Engineer: Let's work through a minibinder against a bacterial ParE-like toxin domain-containing protein, one mutant at a time. Here are the two chains.

Target: MTSDTTREFRRRLAALSPDVRAYARRAYARWMRDPWHPSLQFKTIHQTLPIYSVRIGLHWRAIGVKRDDMIVWFWIGSHKHYDQKVEQLRRTQ

Starting design: SEDEELDKEDAEDAADEEDSDLVNPMAGLLRSNYKKMKKSSAKAKKKYYKKGKQILKFMIAQGASPKKIAKAKKLVKRYKKQVKKAQ

The predicted pose of the binder on its target:
């Protein structure tokens, strides 16, 4: 399984602190070796759409869309913003 | 004919690079799901149409721009036309 990022994702990531960017680099490196590593909490977050999330450090998550054998990461945010986004998605299911 | 108009609209969409996976992955998913629907049986087209509507709801919930939502709604209308044509 491979991945890529959108320009919007990269812009969001660049606006975060250097520590969060380092967390993201470590999470990406681990995901490349083993996407199903327990610390990543790589999972679907929508009942029918191939939308996944992954944990980045203790307090951040990223969201991506899987098509074929590739995930395109389009969002990164704090745990609080992630919970709000997941709740919004739940209402559209 | 309605078939010729749908084929023309589909060809026009294929040329639109704004909706590539790397620019707008949800729009990419909506297009990919539409292409799968066109190849599917009449019964299966209804399931793809339902999935297309779910993708649109997701895009709205994400706060996609009015332009992106308008394009997605136009494509979902073509889903509906494909379902009707197959009946």
């Amino acid at each position: 399984m491979t991945s890529d990022t959108t320009r919007e994702f990269r812009r969001r990531l660049a606006a975060l602190s250097p520590d969060v960017r380092a967390y993201a680099r470590r999470a990406y490196a681990r995901w490349m070796r083993d996407p199903w590593h327990p610390s990543l909490q790589f999972k679907t977050i929508h009942q029918t759409l191939p939308i996944y999330s992954v944990r980045i450090g203790l307090h951040w998550r990223a969201i991506g869309v899987k098509r074929d054998d590739m995930i395109v990461w389009f969002w990164i945010g704090s745990h609080k913003h992630y919970d709000q986004k997941v709740e919004q998605l739940r209402r559209t299911q | 004919s309605e078939d010729e108009e749908l084929d023309k609209e589909d060809a026009e969409d294929a040329a639109d690079e704004e909706d590539s996976d790397l620019v707008n992955p949800m729009a990419g998913l909506l297009r990919s799901n539409y292409k799968k629907m066109k190849k599917s049986s009449a019964k299966a087209k209804k399931k793809y149409y339902k999935k297309g509507k779910q993708i649109l709801k997701f895009m709205i919930a994400q706060g996609a721009s009015p332009k992106k939502i308008a394009k997605a709604k136009k494509l979902v209308k073509r889903y509906k036309k494909q379902v009707k044509k197959a009946q």

How does the starting design sit?

Analyst: It lays two helices across the target. On its second helix, Pro25, Met26 and Leu29 rest on a greasy patch that includes the target's Ile51, Val65, Val72 and Phe74. Asp21 pairs its negative charge with the target's Arg67, and the backbone of Gly28 hydrogen-bonds to that same arginine. On the third helix, Phe58 reaches the target's Leu49, Ile51, Phe74 and Leu89, while Gln54 hydrogen-bonds to its Thr48. All of this is modelled: the structures are computed, and so is every verdict on binding, with nothing measured.

Engineer: In what direction, if any, would arginine in place of Gly28, together with proline in place of Lys57, move binding to the target?

Analyst: Downward, by prediction, so the parent stays. Arg28 lies against the target's Arg67, where the backbone of Gly28 used to hydrogen-bond. Two positive charges side by side probably repel. Pro57 still touches the target's Thr92, as Lys57 did. The changes came together, so neither can be blamed alone.

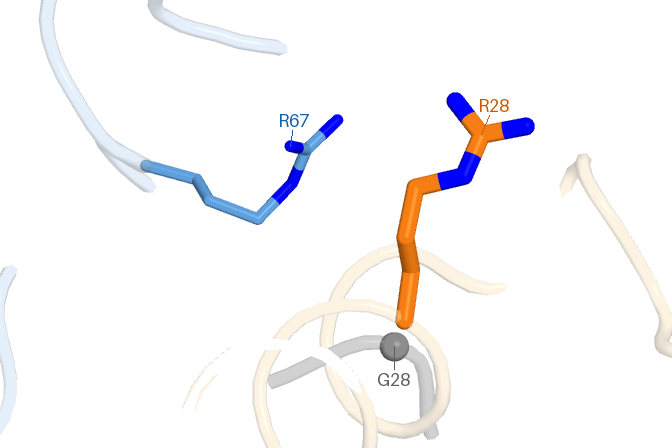
Arginine in place of the binder's Gly28, beside the target's Arg67; the old side chain is gray, the new one orange and the target blue. Throughout, dashed lines are the polar contacts of just the one model drawn; the text follows the consensus of the predictions, so the two can differ.

Engineer: Tighter or looser binding after phenylalanine in place of Leu29 and threonine in place of Gln54?

Analyst: Looser, the prediction says, and the parent is kept. In the parent, Leu29 lies on the target's Pro50 and Val65, and Gln54 hydrogen-bonds to its Thr48. For this mutant the model can't place the binder reliably, so there are no new contacts to compare, and the loss can't be assigned to either change.

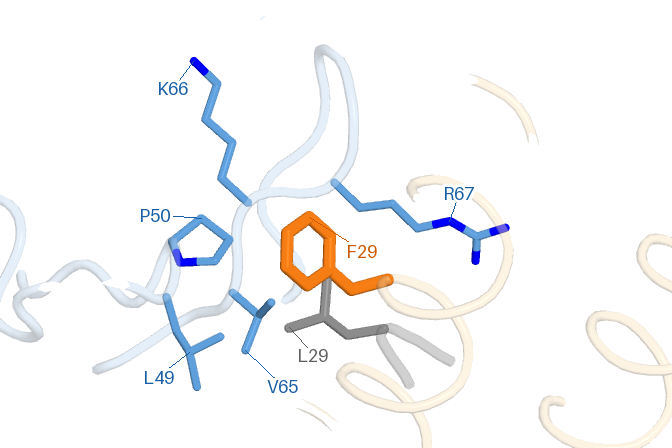
Phenylalanine in place of the binder's Leu29, with the target's Leu49, Pro50, Val65, Lys66 and Arg67.

Engineer: Consider glutamate in place of Ala44 with serine in place of Ala61, both on the third helix. Does the pair raise, lower, or preserve binding to the target?

Analyst: It's predicted to raise it, so both changes carry forward into a new parent. Neither new side chain holds a steady contact, but the whole binder resettles. Glu17 now forms a salt bridge with the target's Arg7, and Asp21 moves from Arg67 to lie on Phe74. Leu22 and Lys51 give up their earlier contacts with Asp4 and Leu49. The contacts don't show how the two changes bring this about.

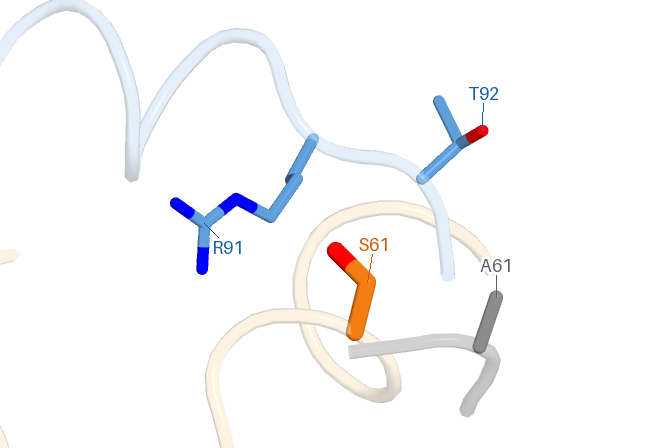
Serine in place of the binder's Ala61, near the target's Arg91 and Thr92, with the old binder laid onto the new pose.

Engineer: Does binding survive serine in place of Met26 intact?

Analyst: No, it's predicted to weaken badly, and the parent stays. Met26 covers the target's Leu49 and Val65. With serine there, the model finds no dependable placement at all. Serine is small and polar, so it probably can't replace that greasy cover. This is a single change, so the loss belongs to it.

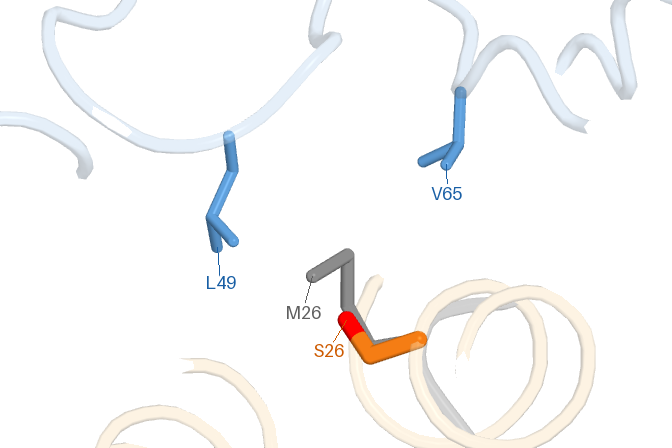
Serine in place of the binder's Met26, with the target's Leu49 and Val65.

Engineer: In what direction, if any, would tyrosine in place of Ser61 move binding to the target?

Analyst: Downward, as modelled, so Ser61 stays. Ser61 has no steady contact, whereas Tyr61 reaches the target's Gln88, Arg91 and Thr92, and Phe58 picks up Thr92 as well. Meanwhile Asp21 loses its salt bridge with the target's Lys85. Perhaps the bulky ring costs more in lost charge pairing than it earns in new contact.

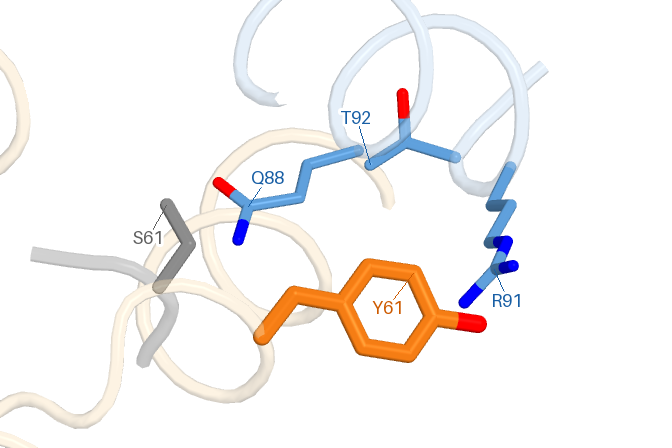
Tyrosine in place of the binder's Ser61, near the target's Gln88, Arg91 and Thr92, with the old binder laid onto the new pose.

Engineer: Tighter or looser binding after lysine in place of Leu22?

Analyst: Looser, on the computed ranking, and the parent is unchanged. Leu22 sits on the target's Phe74 and Leu89. Lys22 keeps Phe74 but gives up Leu89, and it brings a positive charge close to the target's Lys85. Asp21 also drops its salt bridge with that lysine. Repulsion between like charges is the likely reason.

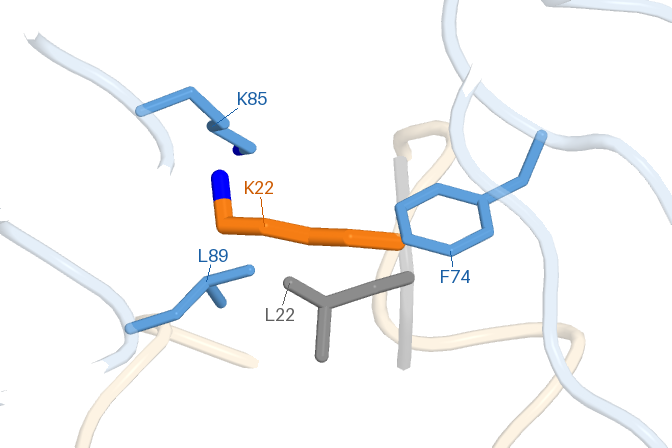
Lysine in place of the binder's Leu22, with the target's Phe74, Lys85 and Leu89.

Engineer: Consider tryptophan in place of Ser61. Does it raise, lower, or preserve binding to the target?

Analyst: The prediction is that it lowers it, so serine holds its place. Trp61 lies on the target's Lys85, Gln88 and Leu89 and hydrogen-bonds to Gln88 and to the backbone of Lys85. But the binder shifts: Asp21 returns to Arg67, and Glu17 loses its salt bridge with Arg7. As with tyrosine, the added contact seems not to repay what so large a side chain displaces.

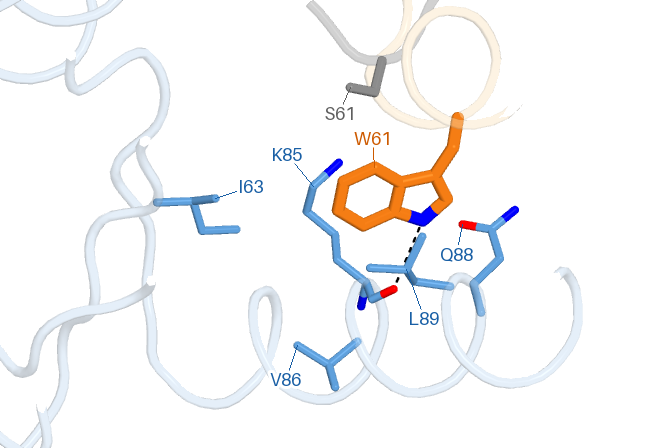
Tryptophan in place of the binder's Ser61, near the target's Ile63, Lys85, Val86, Gln88 and Leu89, with the old binder laid onto the new pose.

Engineer: Does binding survive tyrosine in place of Asp21 and isoleucine in place of Leu29 intact?

Analyst: No, the model expects it to weaken severely, and the parent stands. In the parent, Asp21 forms salt bridges with the target's Arg12 and Lys85, despite sitting near the like-charged Glu8. Leu29 covers Pro50, Val65 and Arg67. The mutant gets no reliable placement. Tyrosine can't supply aspartate's negative charge, which may matter here, but the isoleucine could share the blame.

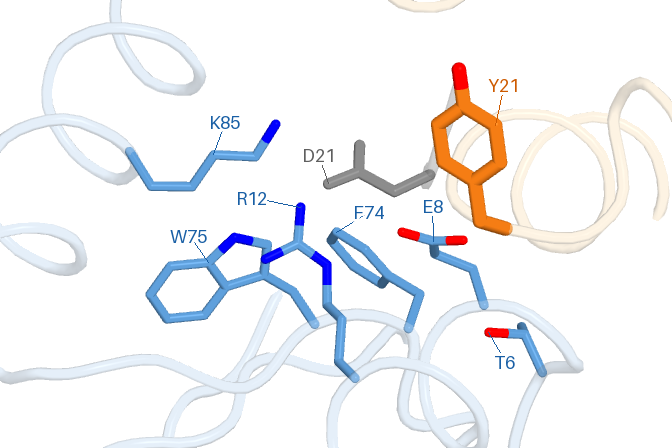
Tyrosine in place of the binder's Asp21, with the target's Thr6, Glu8, Arg12, Phe74, Trp75 and Lys85.

Engineer: In what direction, if any, would glutamine in place of Ala15 plus histidine in place of Lys51 move binding to the target?

Analyst: Downward, by prediction, leaving the parent as it was. The backbone at Gln15 gains a hydrogen bond to the target's Arg7, which Ala15 only grazed. The side chain of Lys51 hydrogen-bonds to the backbone of Thr48, while His51 merely brushes that residue. Losing that polar link could explain the drop, though the two changes aren't separated.

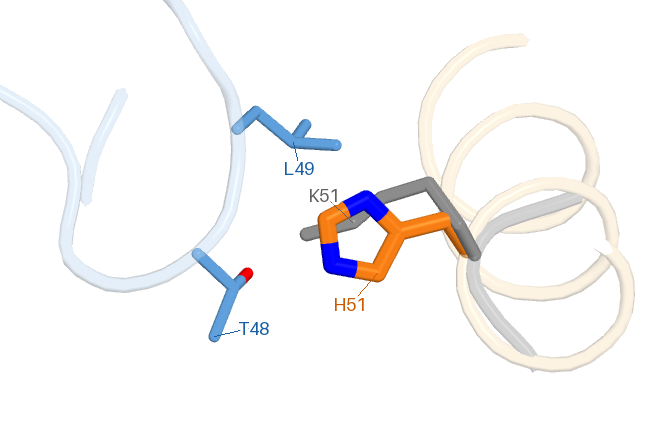
Histidine in place of the binder's Lys51, with the target's Thr48 and Leu49.

Engineer: Tighter or looser binding after glutamate in place of Asp21 and serine in place of Pro25?

Analyst: Looser, the model predicts, so neither change is kept. Glu21 hydrogen-bonds to the backbone of the target's Arg7 and Glu8, but loses the salt bridges with Arg12 and Lys85. Pro25 covers Thr6, Val65, Val72 and Phe74, whereas Ser25 just skims Val72. Glu17 lets go of Arg7 too. The small, polar serine is a likely part of the problem, but the pair can't be untangled.

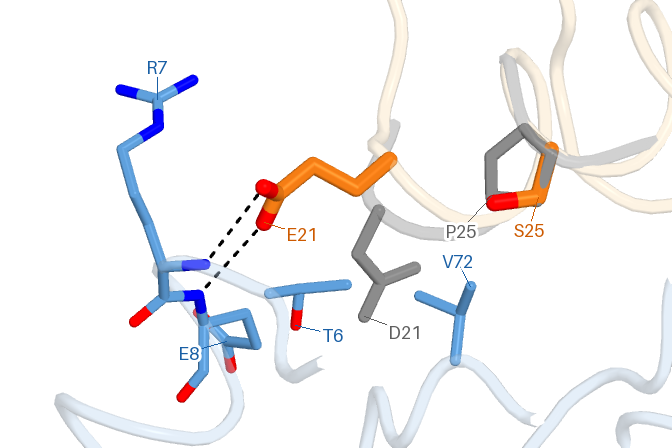
Glutamate in place of the binder's Asp21 and serine in place of its Pro25, near the target's Thr6, Arg7, Glu8 and Val72, with the old binder laid onto the new pose.

Engineer: Consider tryptophan in place of Met26 with tyrosine in place of Phe58. Does the pair raise, lower, or preserve binding to the target?

Analyst: It's predicted to lower it by a wide margin, and the parent remains. Trp26 gains the target's Ile51, Phe74 and Leu89 and keeps Val65, but loses Leu49. Tyr58 holds Leu89 and adds Thr92, giving up Leu49 and Ile51. The binder shifts, and Glu17 loses Arg7. Tryptophan may simply be too large for this spot, though the tyrosine may contribute.

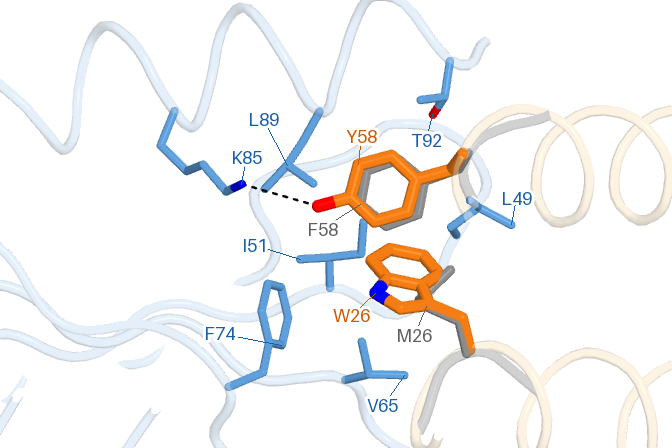
Tryptophan in place of the binder's Met26 and tyrosine in place of its Phe58, near the target's Leu49, Ile51, Val65, Phe74, Lys85, Leu89 and Thr92, with the old binder laid onto the new pose.

Engineer: Does binding survive tyrosine in place of Glu17 and alanine in place of Lys51 intact?

Analyst: No, it weakens in the prediction, and both original residues stay. Tyr17 still rests on the target's Arg7, but without a negative charge it can't form the salt bridge. Ala51 has no steady contact, so the hydrogen bond to the backbone of Thr48 goes as well. Either loss, or both, could lie behind the result.

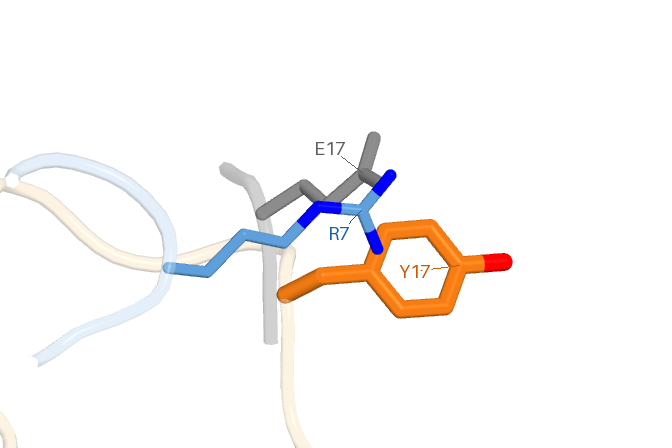
Tyrosine in place of the binder's Glu17, with the target's Arg7.

Engineer: In what direction, if any, would glutamate in place of Gln62 move binding to the target?

Analyst: Downward, according to the model, so Gln62 stays. The contacts don't explain why. Glu62 keeps the hydrogen bond to the target's Gln88. Nearby, Met26 gains Ile51, while Phe58 trades Ile51 for Thr92.

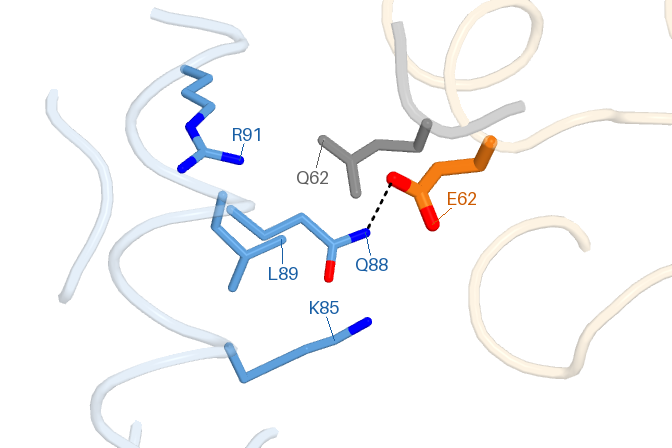
Glutamate in place of the binder's Gln62, with the target's Lys85, Gln88, Leu89 and Arg91.

Engineer: Tighter or looser binding after aspartate in place of Glu17 and phenylalanine in place of Leu29?

Analyst: Much looser, by prediction, and the parent holds. Asp17 carries the same charge as glutamate but is shorter, and it only grazes the target's Arg7, with no salt bridge. Phe29 keeps Pro50 and Arg67 but loses Val65. The shorter acid probably hurts, but how much is due to the phenylalanine isn't clear.

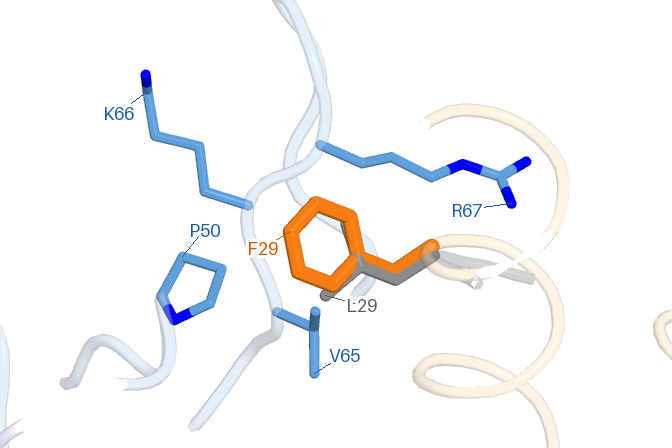
Phenylalanine in place of the binder's Leu29, with the target's Pro50, Val65, Lys66 and Arg67.

Engineer: Consider glutamate in place of Gly28 together with valine in place of Leu29. Does the pair raise, lower, or preserve binding to the target?

Analyst: The computed answer is that it lowers it, so the parent is retained. Glu28 forms a salt bridge with the target's Arg67, in place of the backbone hydrogen bond from Gly28. Val29 keeps Arg67 but drops Pro50 and Val65, presumably because it's smaller than leucine. The new charge pair doesn't rescue the mutant, and the two effects can't be split.

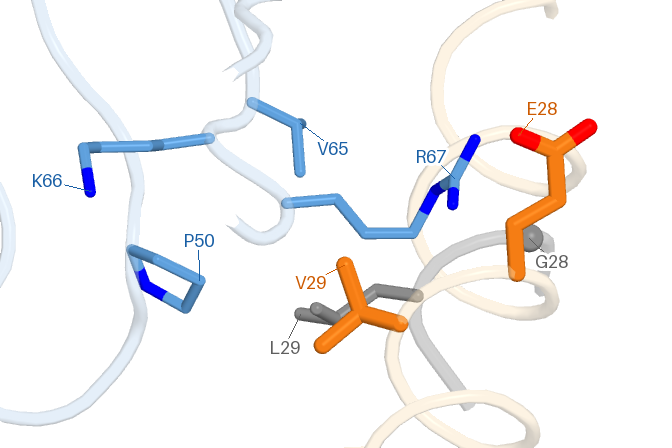
Glutamate in place of the binder's Gly28 and valine in place of its Leu29, with the target's Pro50, Val65, Lys66 and Arg67.

Engineer: Does binding survive phenylalanine in place of Glu17 and leucine in place of Gln62 intact?

Analyst: No, it's expected to weaken, and neither change is adopted. Phe17 lies on the target's Arg7 but, being uncharged, loses the salt bridge. Leu62 loses the hydrogen bond to Gln88. Elsewhere, Pro25 comes off Val72, Met26 off Leu49, and the Gly28 backbone off Arg67. Missing polar partners are a plausible cause, with no way to rank the two.

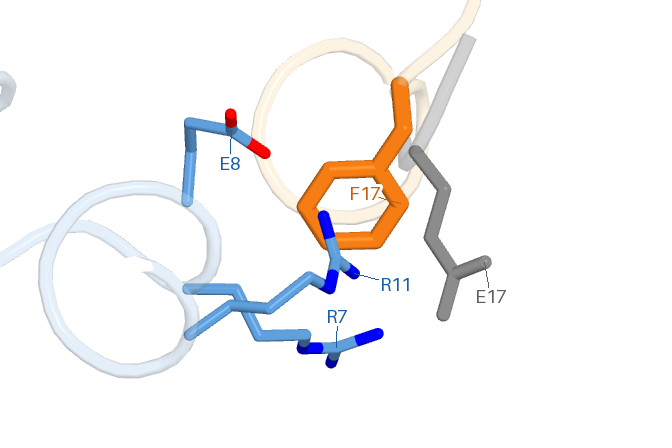
Phenylalanine in place of the binder's Glu17, with the target's Arg7, Glu8 and Arg11.

Engineer: In what direction, if any, would tyrosine in place of Leu29 move binding to the target?

Analyst: Downward, in the prediction, and leucine stays. Tyr29 keeps the target's Pro50 and Arg67 but loses Val65. Tyrosine is larger and more polar than leucine, so it probably suits this greasy contact less well. Here position 29 changes alone, so the loss is its own.

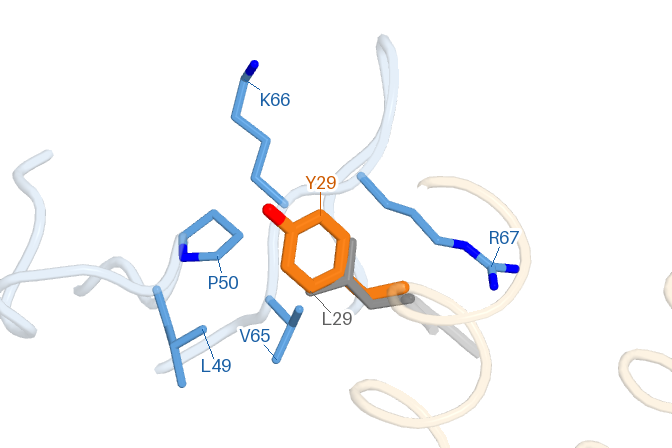
Tyrosine in place of the binder's Leu29, with the target's Leu49, Pro50, Val65, Lys66 and Arg67.

Engineer: Tighter or looser binding after methionine in place of Ala27?

Analyst: Tighter, as predicted, so Met27 joins the parent. The contacts give no reason: neither the alanine nor the methionine steadily touches the target, and nothing else at the interface changes notably.

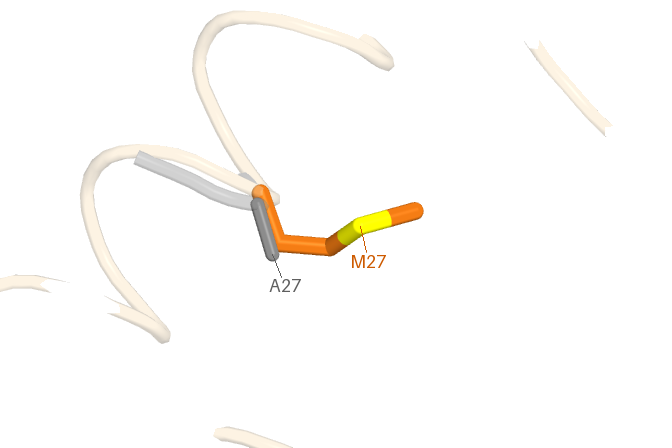
Methionine in place of the binder's Ala27, with no target residue close enough to be drawn.

Engineer: Consider asparagine in place of Ala15 with valine in place of Pro25. Does the pair raise, lower, or preserve binding to the target?

Analyst: It's predicted to raise it, and both changes carry forward. Asn15 grazes the target's Arg7, just as Ala15 did. Val25 keeps Val65 and Val72 but leaves Thr6, which Asp21 now hydrogen-bonds, along with the backbone of Arg7. In exchange, Asp21 gives up Phe74 and its salt bridge with Lys85. Valine is greasy enough to stay on the target's two valines, which may help, though asparagine's share is unknown.

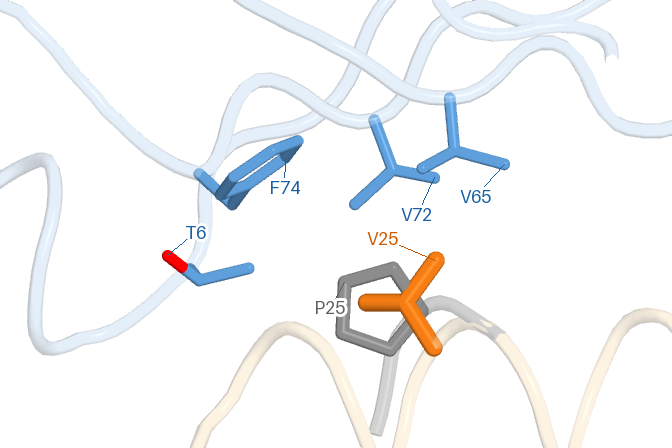
Valine in place of the binder's Pro25, with the target's Thr6, Val65, Val72 and Phe74.

Engineer: So which design is the overall best, and how does it compare with the start?

Analyst: It's this last parent, predicted to bind far better than the starting design. It carries Asn15, Val25, Met27, Glu44 and Ser61.

Final design: SEDEELDKEDAEDANDEEDSDLVNVMMGLLRSNYKKMKKSSAKEKKKYYKKGKQILKFMISQGASPKKIAKAKKLVKRYKKQVKKAQ

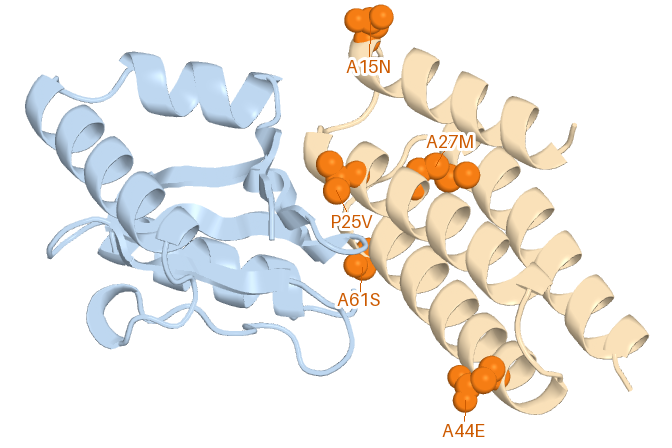
The whole final complex, with the target pale blue, the binder pale orange, and the side chains that differ from the start shown as orange spheres.

Engineer: What does this target want from a binder?

Analyst: The predictions favor a greasy core with charged and polar contacts around it. Position 26 wants methionine over the target's Leu49 and Val65: serine alone is badly damaging, and tryptophan fails alongside Tyr58. Position 29 wants leucine. Tyrosine alone weakens binding, and phenylalanine, isoleucine and valine all lose in pairs. Keep position 22 greasy, since lysine there meets the target's Lys85. Phe58 looks worth keeping, though its one replacement was tested only with Trp26. At position 25, valine wins and serine loses, each with a partner change.

Around that core, keep Glu17 for the target's Arg7. Aspartate, tyrosine and phenylalanine all lose there, though never tested alone. Asp21, Lys51 and Gly28 also look best left as they are, on similarly paired evidence. Gln62 is safer as glutamine: glutamate alone weakens binding, for reasons the contacts don't show.

Avoid bulky aromatics at position 61, where both tyrosine and tryptophan lose on their own despite touching more of the target. More contact isn't always better. And Met27 helps without touching the target at all, so a predicted gain doesn't always come with a visible cause.